Our target is the MSP domain of human motile sperm domain-containing protein 2: LLHISPAEELYFGSTESGEKKTLIVLTNVTKNIVAFKVRTTAPEKYRVKPSNSSCDPGASVDIVVSPHGGLTVSAQDRFLIMAAEMEQSSGTGPAELTQFWKEVPRNKVMEHRLRCHTV

We start from this antibody Fv: VH: QVQLQQSGPRLVRPSQTLSLTCAISGDSVDDTDLAWSWIRQSPSRGLEWLGRTFYLSQWHNDYAVSVKSRITVNPDTSRNQFTLQLNSVTPEDTALYYCARTNQDEDVDLRFAFAYWGQGTLVTVSS VL: QSALTQPASVSGSPGQSITISCTGTSSDDLRGAYVNWYQQHPDKAPKVLLYENDKRPSGVSSRFSGSKSGNTASLTISGLQAEDQADYHCSSVTKDGKTVFGGGTKLTVL

The site centers on a short helix carrying P43 and E44, flanked by loops and by strands bearing the basic K37, R39 and R47. Binder residues are marked VH or VL, unmarked residues are the target's, and numbering is sequential along each chain. Every structure and binding change here is a computed prediction, not an observation.

## Candidate 1: VL 96

According to the prediction, VL D96Y makes the binder no better or worse at holding the target. The aspartate only grazes K45 and L71, and the tyrosine finds no lasting partner. The starting design remains our baseline, the best so far.

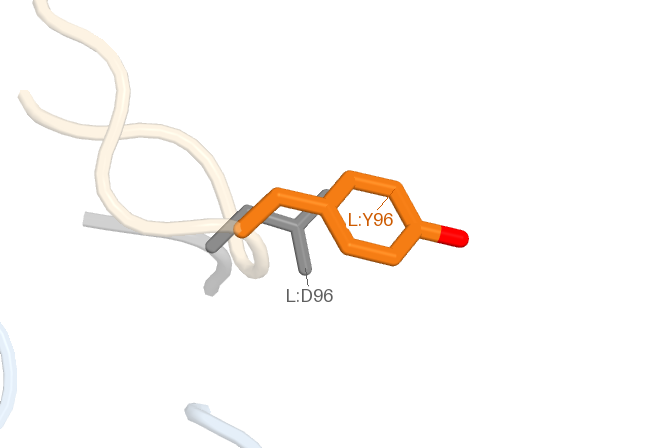
VL D96Y, old side chain gray and new orange, with no target residue (blue in the close-ups) near enough to draw. Each close-up shows one of several predicted models, with close polar atoms joined by dashes; the discussion ignores those that don't recur across predictions.

## Candidate 2: VL 33, 34, 95

Combining VL A33L, VL Y34T and VL K95Y likely disfavors complex formation strongly. In the baseline, VL Y34 rests against H68, and VL K95 against G70 and L71. The variant cannot be placed reliably, so we cannot trace the cause, and we drop it.

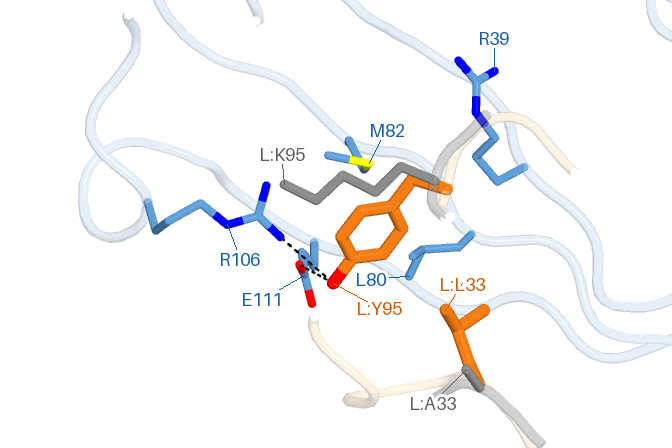
VL K95Y and VL A33L near R39, L80 and M82, with the old binder laid onto the new pose.

## Candidate 3: VH 111

Predicted affinity for the VH R111Q variant goes up. The arginine only brushes H68, whereas the glutamine hydrogen-bonds to R47, and VH Q104 gains a bond to the T40 backbone. Removing a positive charge near R47 may also help. This becomes the baseline.

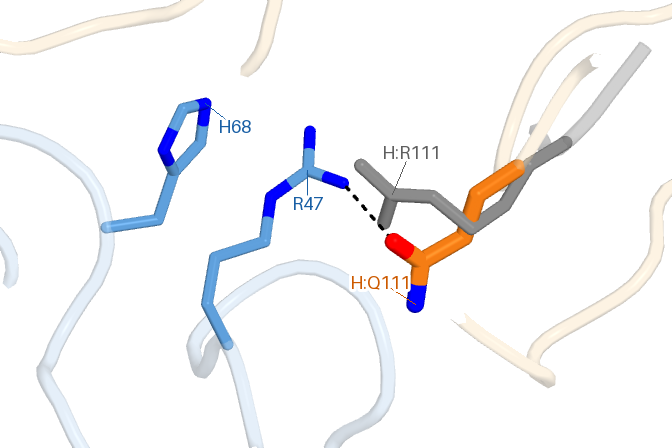
VH R111Q with R47 and H68.

## Candidate 4: VH 54, 56, 104, 112

Following VH F54Y, VH L56F, VH Q104D and VH F112W, we expect far weaker binding. The original residues together cover much of the stretch from R39 to E44. Enlarging three of them may crowd it, but we have no trustworthy structure to check. The baseline stands.

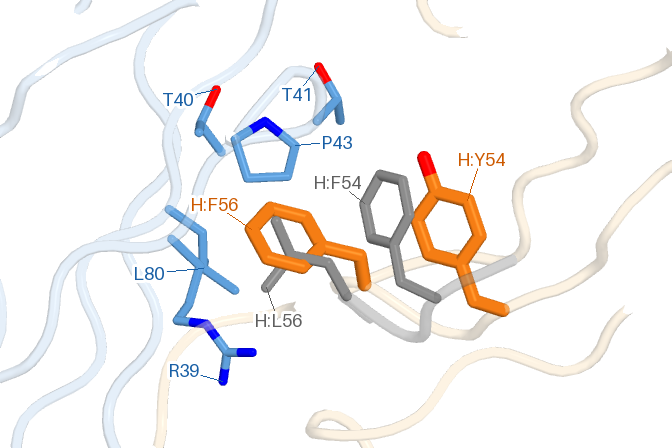
VH L56F and VH F54Y with R39, T41, P43 and L80.

## Candidate 5: VH 58, 110, 112 and VL 33

Our calculations indicate that VH Q58R, VH L110S, VH F112S and VL A33G together disfavor complex formation. VH F112 lies against P43, E44 and R47, while serine only skims P43. The other three positions make little or no contact, so lost packing is a plausible cause, though not an isolated one. We keep the baseline.

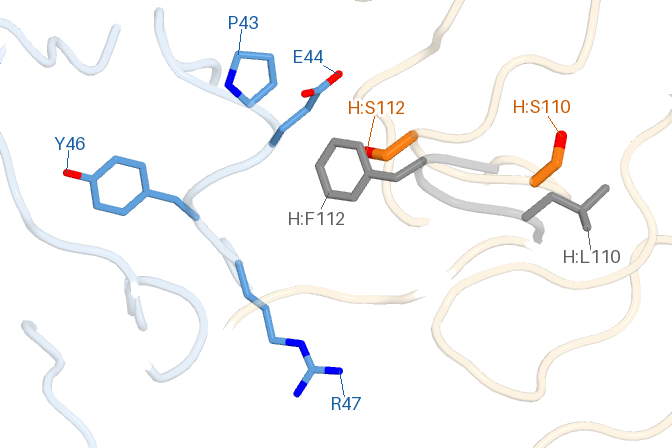
VH F112S and VH L110S with P43, E44 and R47.

## Candidate 6: VH 106, 112 and VL 93

The combination of VH E106H, VH F112N and VL V93Y seems to help predicted binding greatly. The tyrosine sits against E44 as the valine does, and VH R52 gains a hydrogen bond to the T41 backbone. Yet the histidine gives up the glutamate's packing with K49 and P50, and the asparagine keeps only P43 from the phenylalanine's partners. The contacts do not explain so large a gain. All three edits enter the baseline.

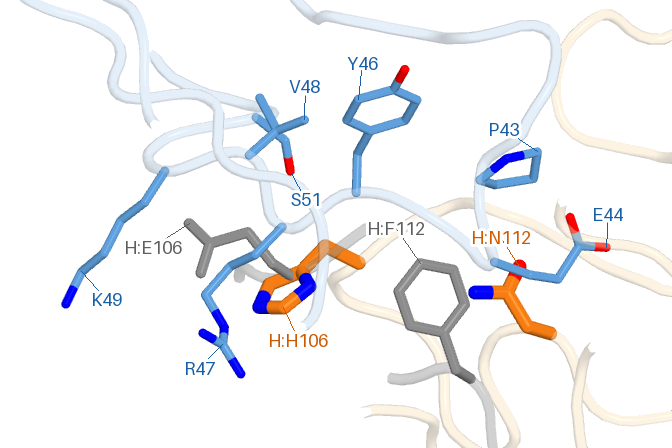
VH E106H and VH F112N with P43, E44, K49 and S51.

## Candidate 7: VH 104

According to the prediction, VH Q104N leaves the binder about as good at holding the target. The shorter amide keeps P43 but loses R39 and the T40 backbone bond, and VH D105 loses its salt bridge to R39. New backbone bonds from VH D30 to R106 and VH T32 to R39 may compensate. The baseline stays.

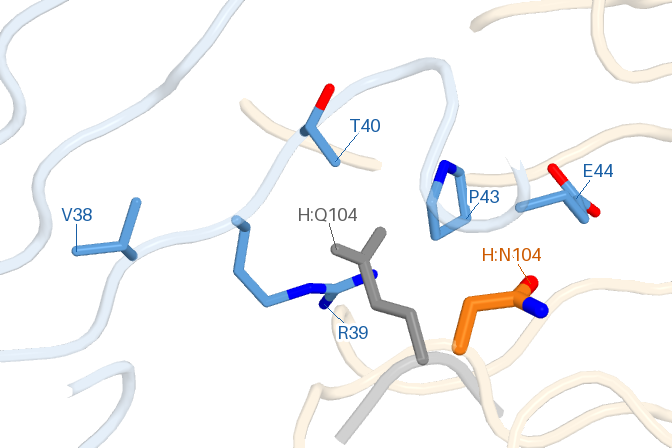
VH Q104N with R39, T40 and P43.

## Candidate 8: VH 35, 104, 110

Combining VH A35L, VH Q104N and VH L110S likely leaves complex formation unaffected. Leucine reaches P43, which alanine does not, asparagine this time keeps the glutamine's contacts, and VH 110 stays off the target. Hydrogen bonds lost from VH R52 to T41 and VH S57 to E111 may offset the added packing. We carry nothing forward.

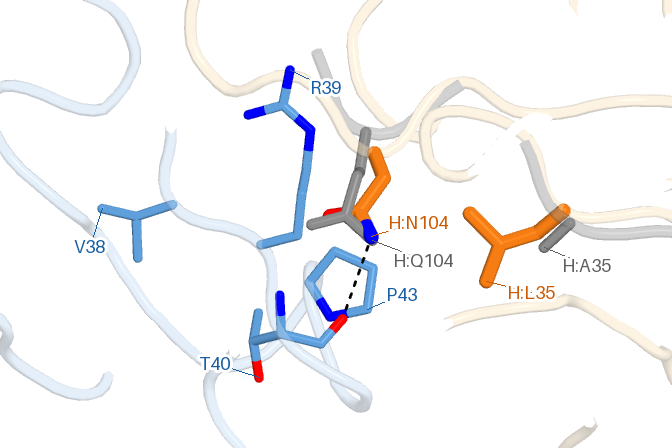
VH Q104N and VH A35L with R39, T40 and P43.

## Candidate 9: VH 60

Predicted affinity for the VH H60Q variant goes down. Both side chains lean on T41, but again the bonds from VH R52 to T41 and VH S57 to E111 disappear. The previous candidate tolerates those losses, so they are a partial explanation at best. We keep the histidine.

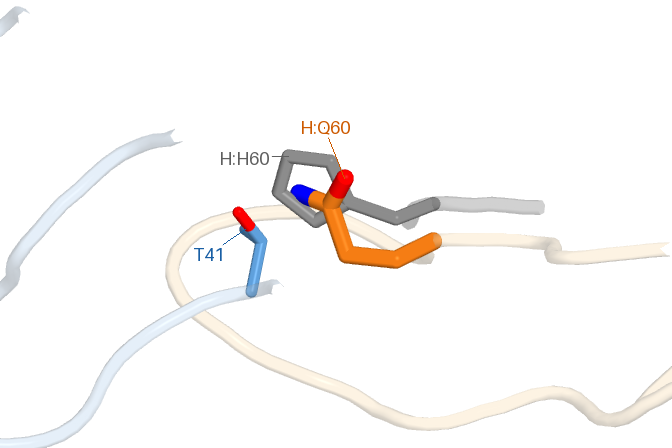
VH H60Q with T41.

## Candidate 10: VH 30, 56, 57

Following VH D30G, VH L56R and VH S57E, the binder is expected to hold far less tightly. No dependable structure emerges, so we reason from the baseline. Glycine cannot keep the salt bridge to R106, arginine would put positive charge where leucine nestles beside R39, and glutamate would face the serine's acidic partner, E111. Any of these could hurt, and we discard the set.

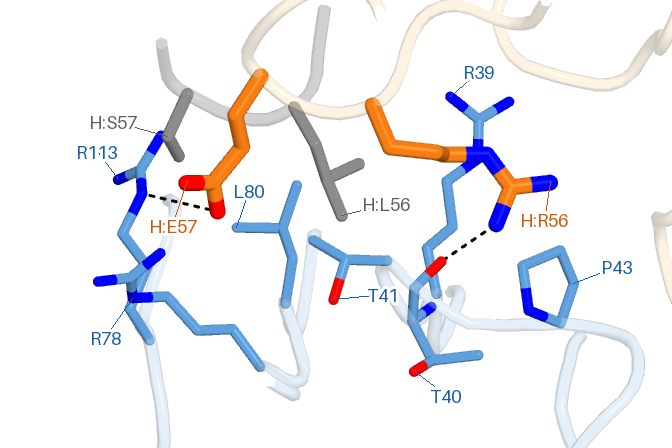
VH L56R and VH S57E with R39, T41, L80 and R113.

## Candidate 11: VH 104, 112 and VL 31, 96

Our calculations indicate that VH Q104H, VH N112F, VL R31S and VL D96S together disfavor complex formation. Histidine trades the T40 bond for one to R39, phenylalanine regains E44, and the VL positions remain peripheral. VH D30 also loses its salt bridge to R106. Restoring the aromatic ring is apparently not enough here, and the baseline holds.

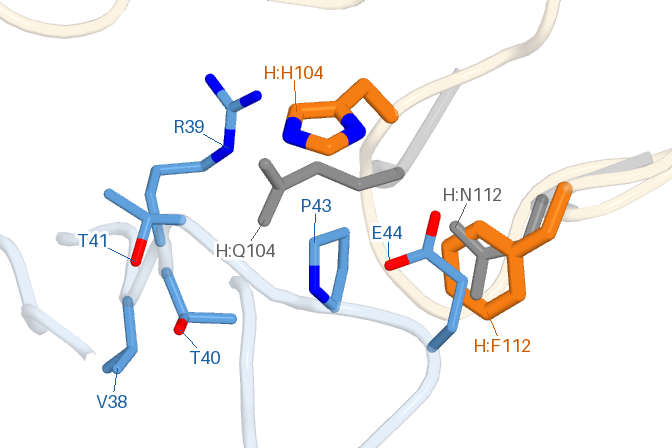
VH Q104H and VH N112F with R39, T40, P43 and E44.

## Candidate 12: VH 52, 106 and VL 93

The combination of VH R52N, VH H106L and VL Y93M seems to hurt predicted binding badly. Asparagine loses both the arginine's salt bridge to E44 and its bond to T41, and the binder shifts. Methionine still meets E44, and leucine adds packing with V38, P43 and V48, so the missing arginine is our main suspect. We keep the baseline.

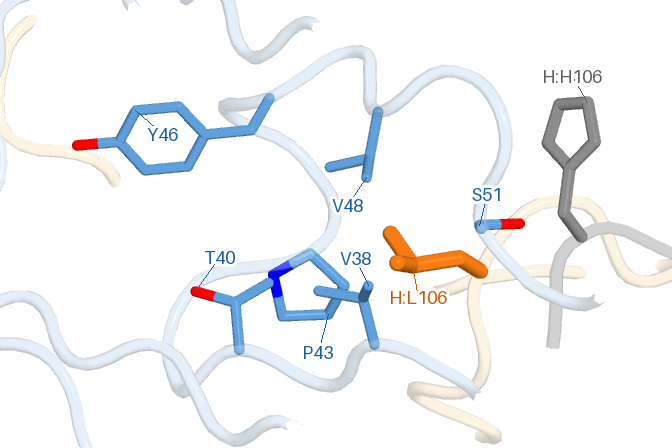
VH H106L with V38, P43, V48 and S51.

## Candidate 13: VH 60, 106 and VL 96

According to the prediction, VH H60Q, VH H106P and VL D96S make the binder no better or worse at holding the target. Glutamine keeps T41, proline settles more fully against S51, and VL 96 still only grazes K45. Since VH H60Q alone is unfavorable, its companions may compensate. The baseline is unchanged.

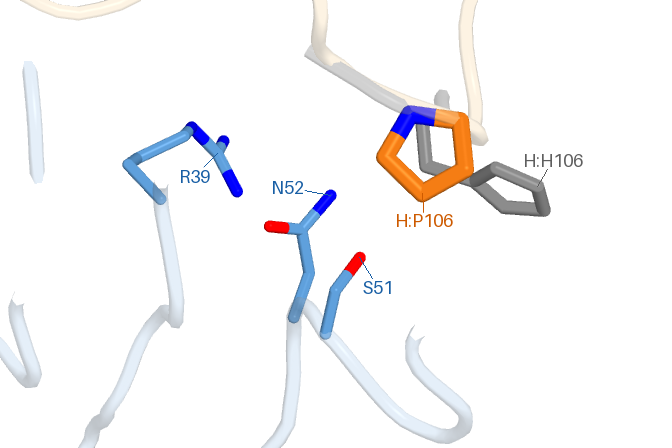
VH H106P with R39, S51 and N52.

## Candidate 14: VH 35, 104, 111 and VL 33

Combining VH A35L, VH Q104N, VH Q111G and VL A33G likely favors complex formation slightly. Leucine adds contact with P43, and asparagine preserves the glutamine's partners. VH Q111 has already lost R47 in this baseline, and neither glycine adds a contact, but VH H106 now reaches P43 and the Y46 backbone. Perhaps the glycines let the loops settle. We adopt all four edits.

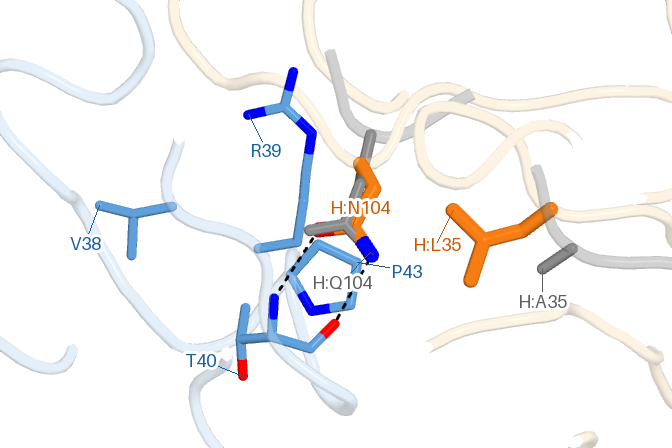
VH Q104N and VH A35L with V38, R39, T40 and P43.

## Candidate 15: VH 104, 106 and VL 31

Predicted affinity with VH N104T, VH H106W and VL R31H stays about the same. Tryptophan keeps the histidine's contacts and spreads onto R39, T40, R47 and S51, while threonine loses R39 and the T40 bond. VL 31 only brushes G69 either way. Gains and losses may cancel, and the baseline remains.

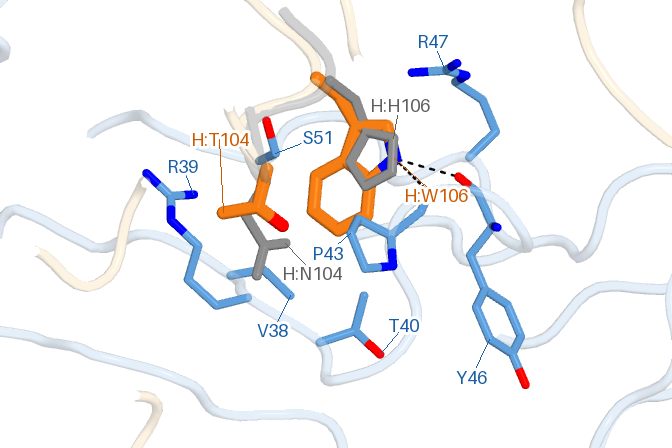
VH H106W and VH N104T with R39, T40, P43 and Y46.

## Candidate 16: VH 56, 105 and VL 32

Following VH L56F, VH D105R and VL G32S, we expect weaker binding. Phenylalanine extends to R78 and F79, and serine keeps a bond to G69. Arginine, however, replaces a salt bridge to R39 with a like charge, making repulsion a plausible cause. We leave these edits behind.

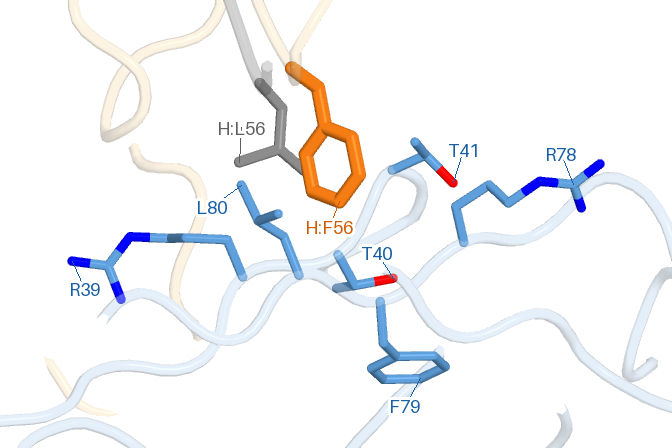
VH L56F with R39, R78, F79 and L80.

## Candidate 17: VH 56, 107 and VL 95

Our calculations indicate that VH L56F, VH D107V and VL K95N together strongly disfavor complex formation. Phenylalanine again covers more surface, but valine loses the aspartate's hydrogen bonds to S51, and asparagine loses the lysine's backbone pairing with T72. Those losses may outweigh the packing, or the ring may itself be a burden. The baseline stands.

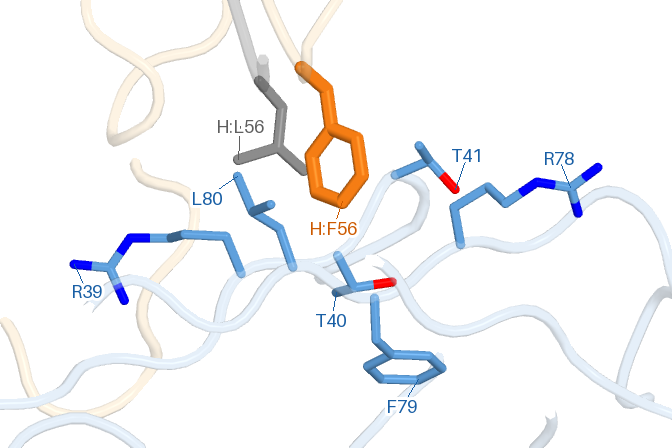
VH L56F with T40, T41, R78, F79 and L80.

## What the predictions favor

Our best design is candidate 14, predicted to bind far better than the start, with a confidently modelled interface: VH: QVQLQQSGPRLVRPSQTLSLTCAISGDSVDDTDLLWSWIRQSPSRGLEWLGRTFYLSQWHNDYAVSVKSRITVNPDTSRNQFTLQLNSVTPEDTALYYCARTNNDHDVDLGNAFAYWGQGTLVTVSS VL: QSALTQPASVSGSPGQSITISCTGTSSDDLRGGYVNWYQQHPDKAPKVLLYENDKRPSGVSSRFSGSKSGNTASLTISGLQAEDQADYHCSSYTKDGKTVFGGGTKLTVL

Relative to the start, it carries VH A35L, VH Q104N, VH E106H, VH R111G, VH F112N, VL A33G and VL V93Y.

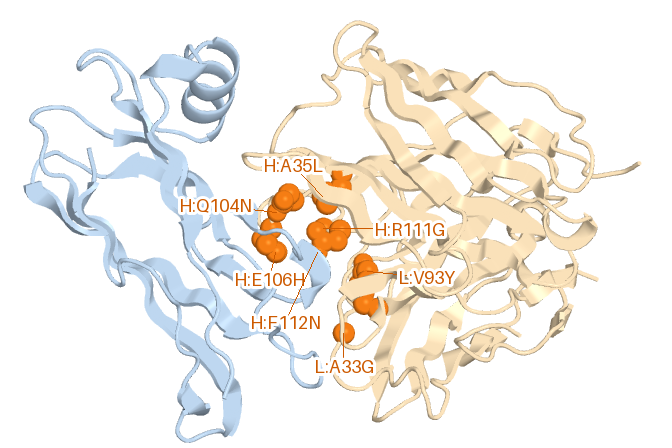
The final complex, target pale blue and binder pale orange, with side chains that differ from the start as orange spheres.

So what does this target want? Most edits come in groups, so our answer is an inference. The predictions favor matched charges: arginine at VH 52 for E44, and aspartates at VH 30 for R106, VH 33 for K37 and R39, and VH 105 for R39.

Around T40 to E44, they favor leucines at VH 35 and VH 56, histidines at VH 60 and VH 106, amides at VH 104 and VH 112, and tyrosine at VL 93, though VH 104 and VH 106 tolerate alternatives. At the edges, they favor keeping the hydrogen bonds from VH D107 to S51 and VL K95 to T72.

They argue against arginine at VH 56, VH 105 or VH 111, near the target's own arginines, and against bulk for its own sake: larger rings at VH 56 and VH 106 touch more of the target, yet no candidate carrying them improves predicted binding.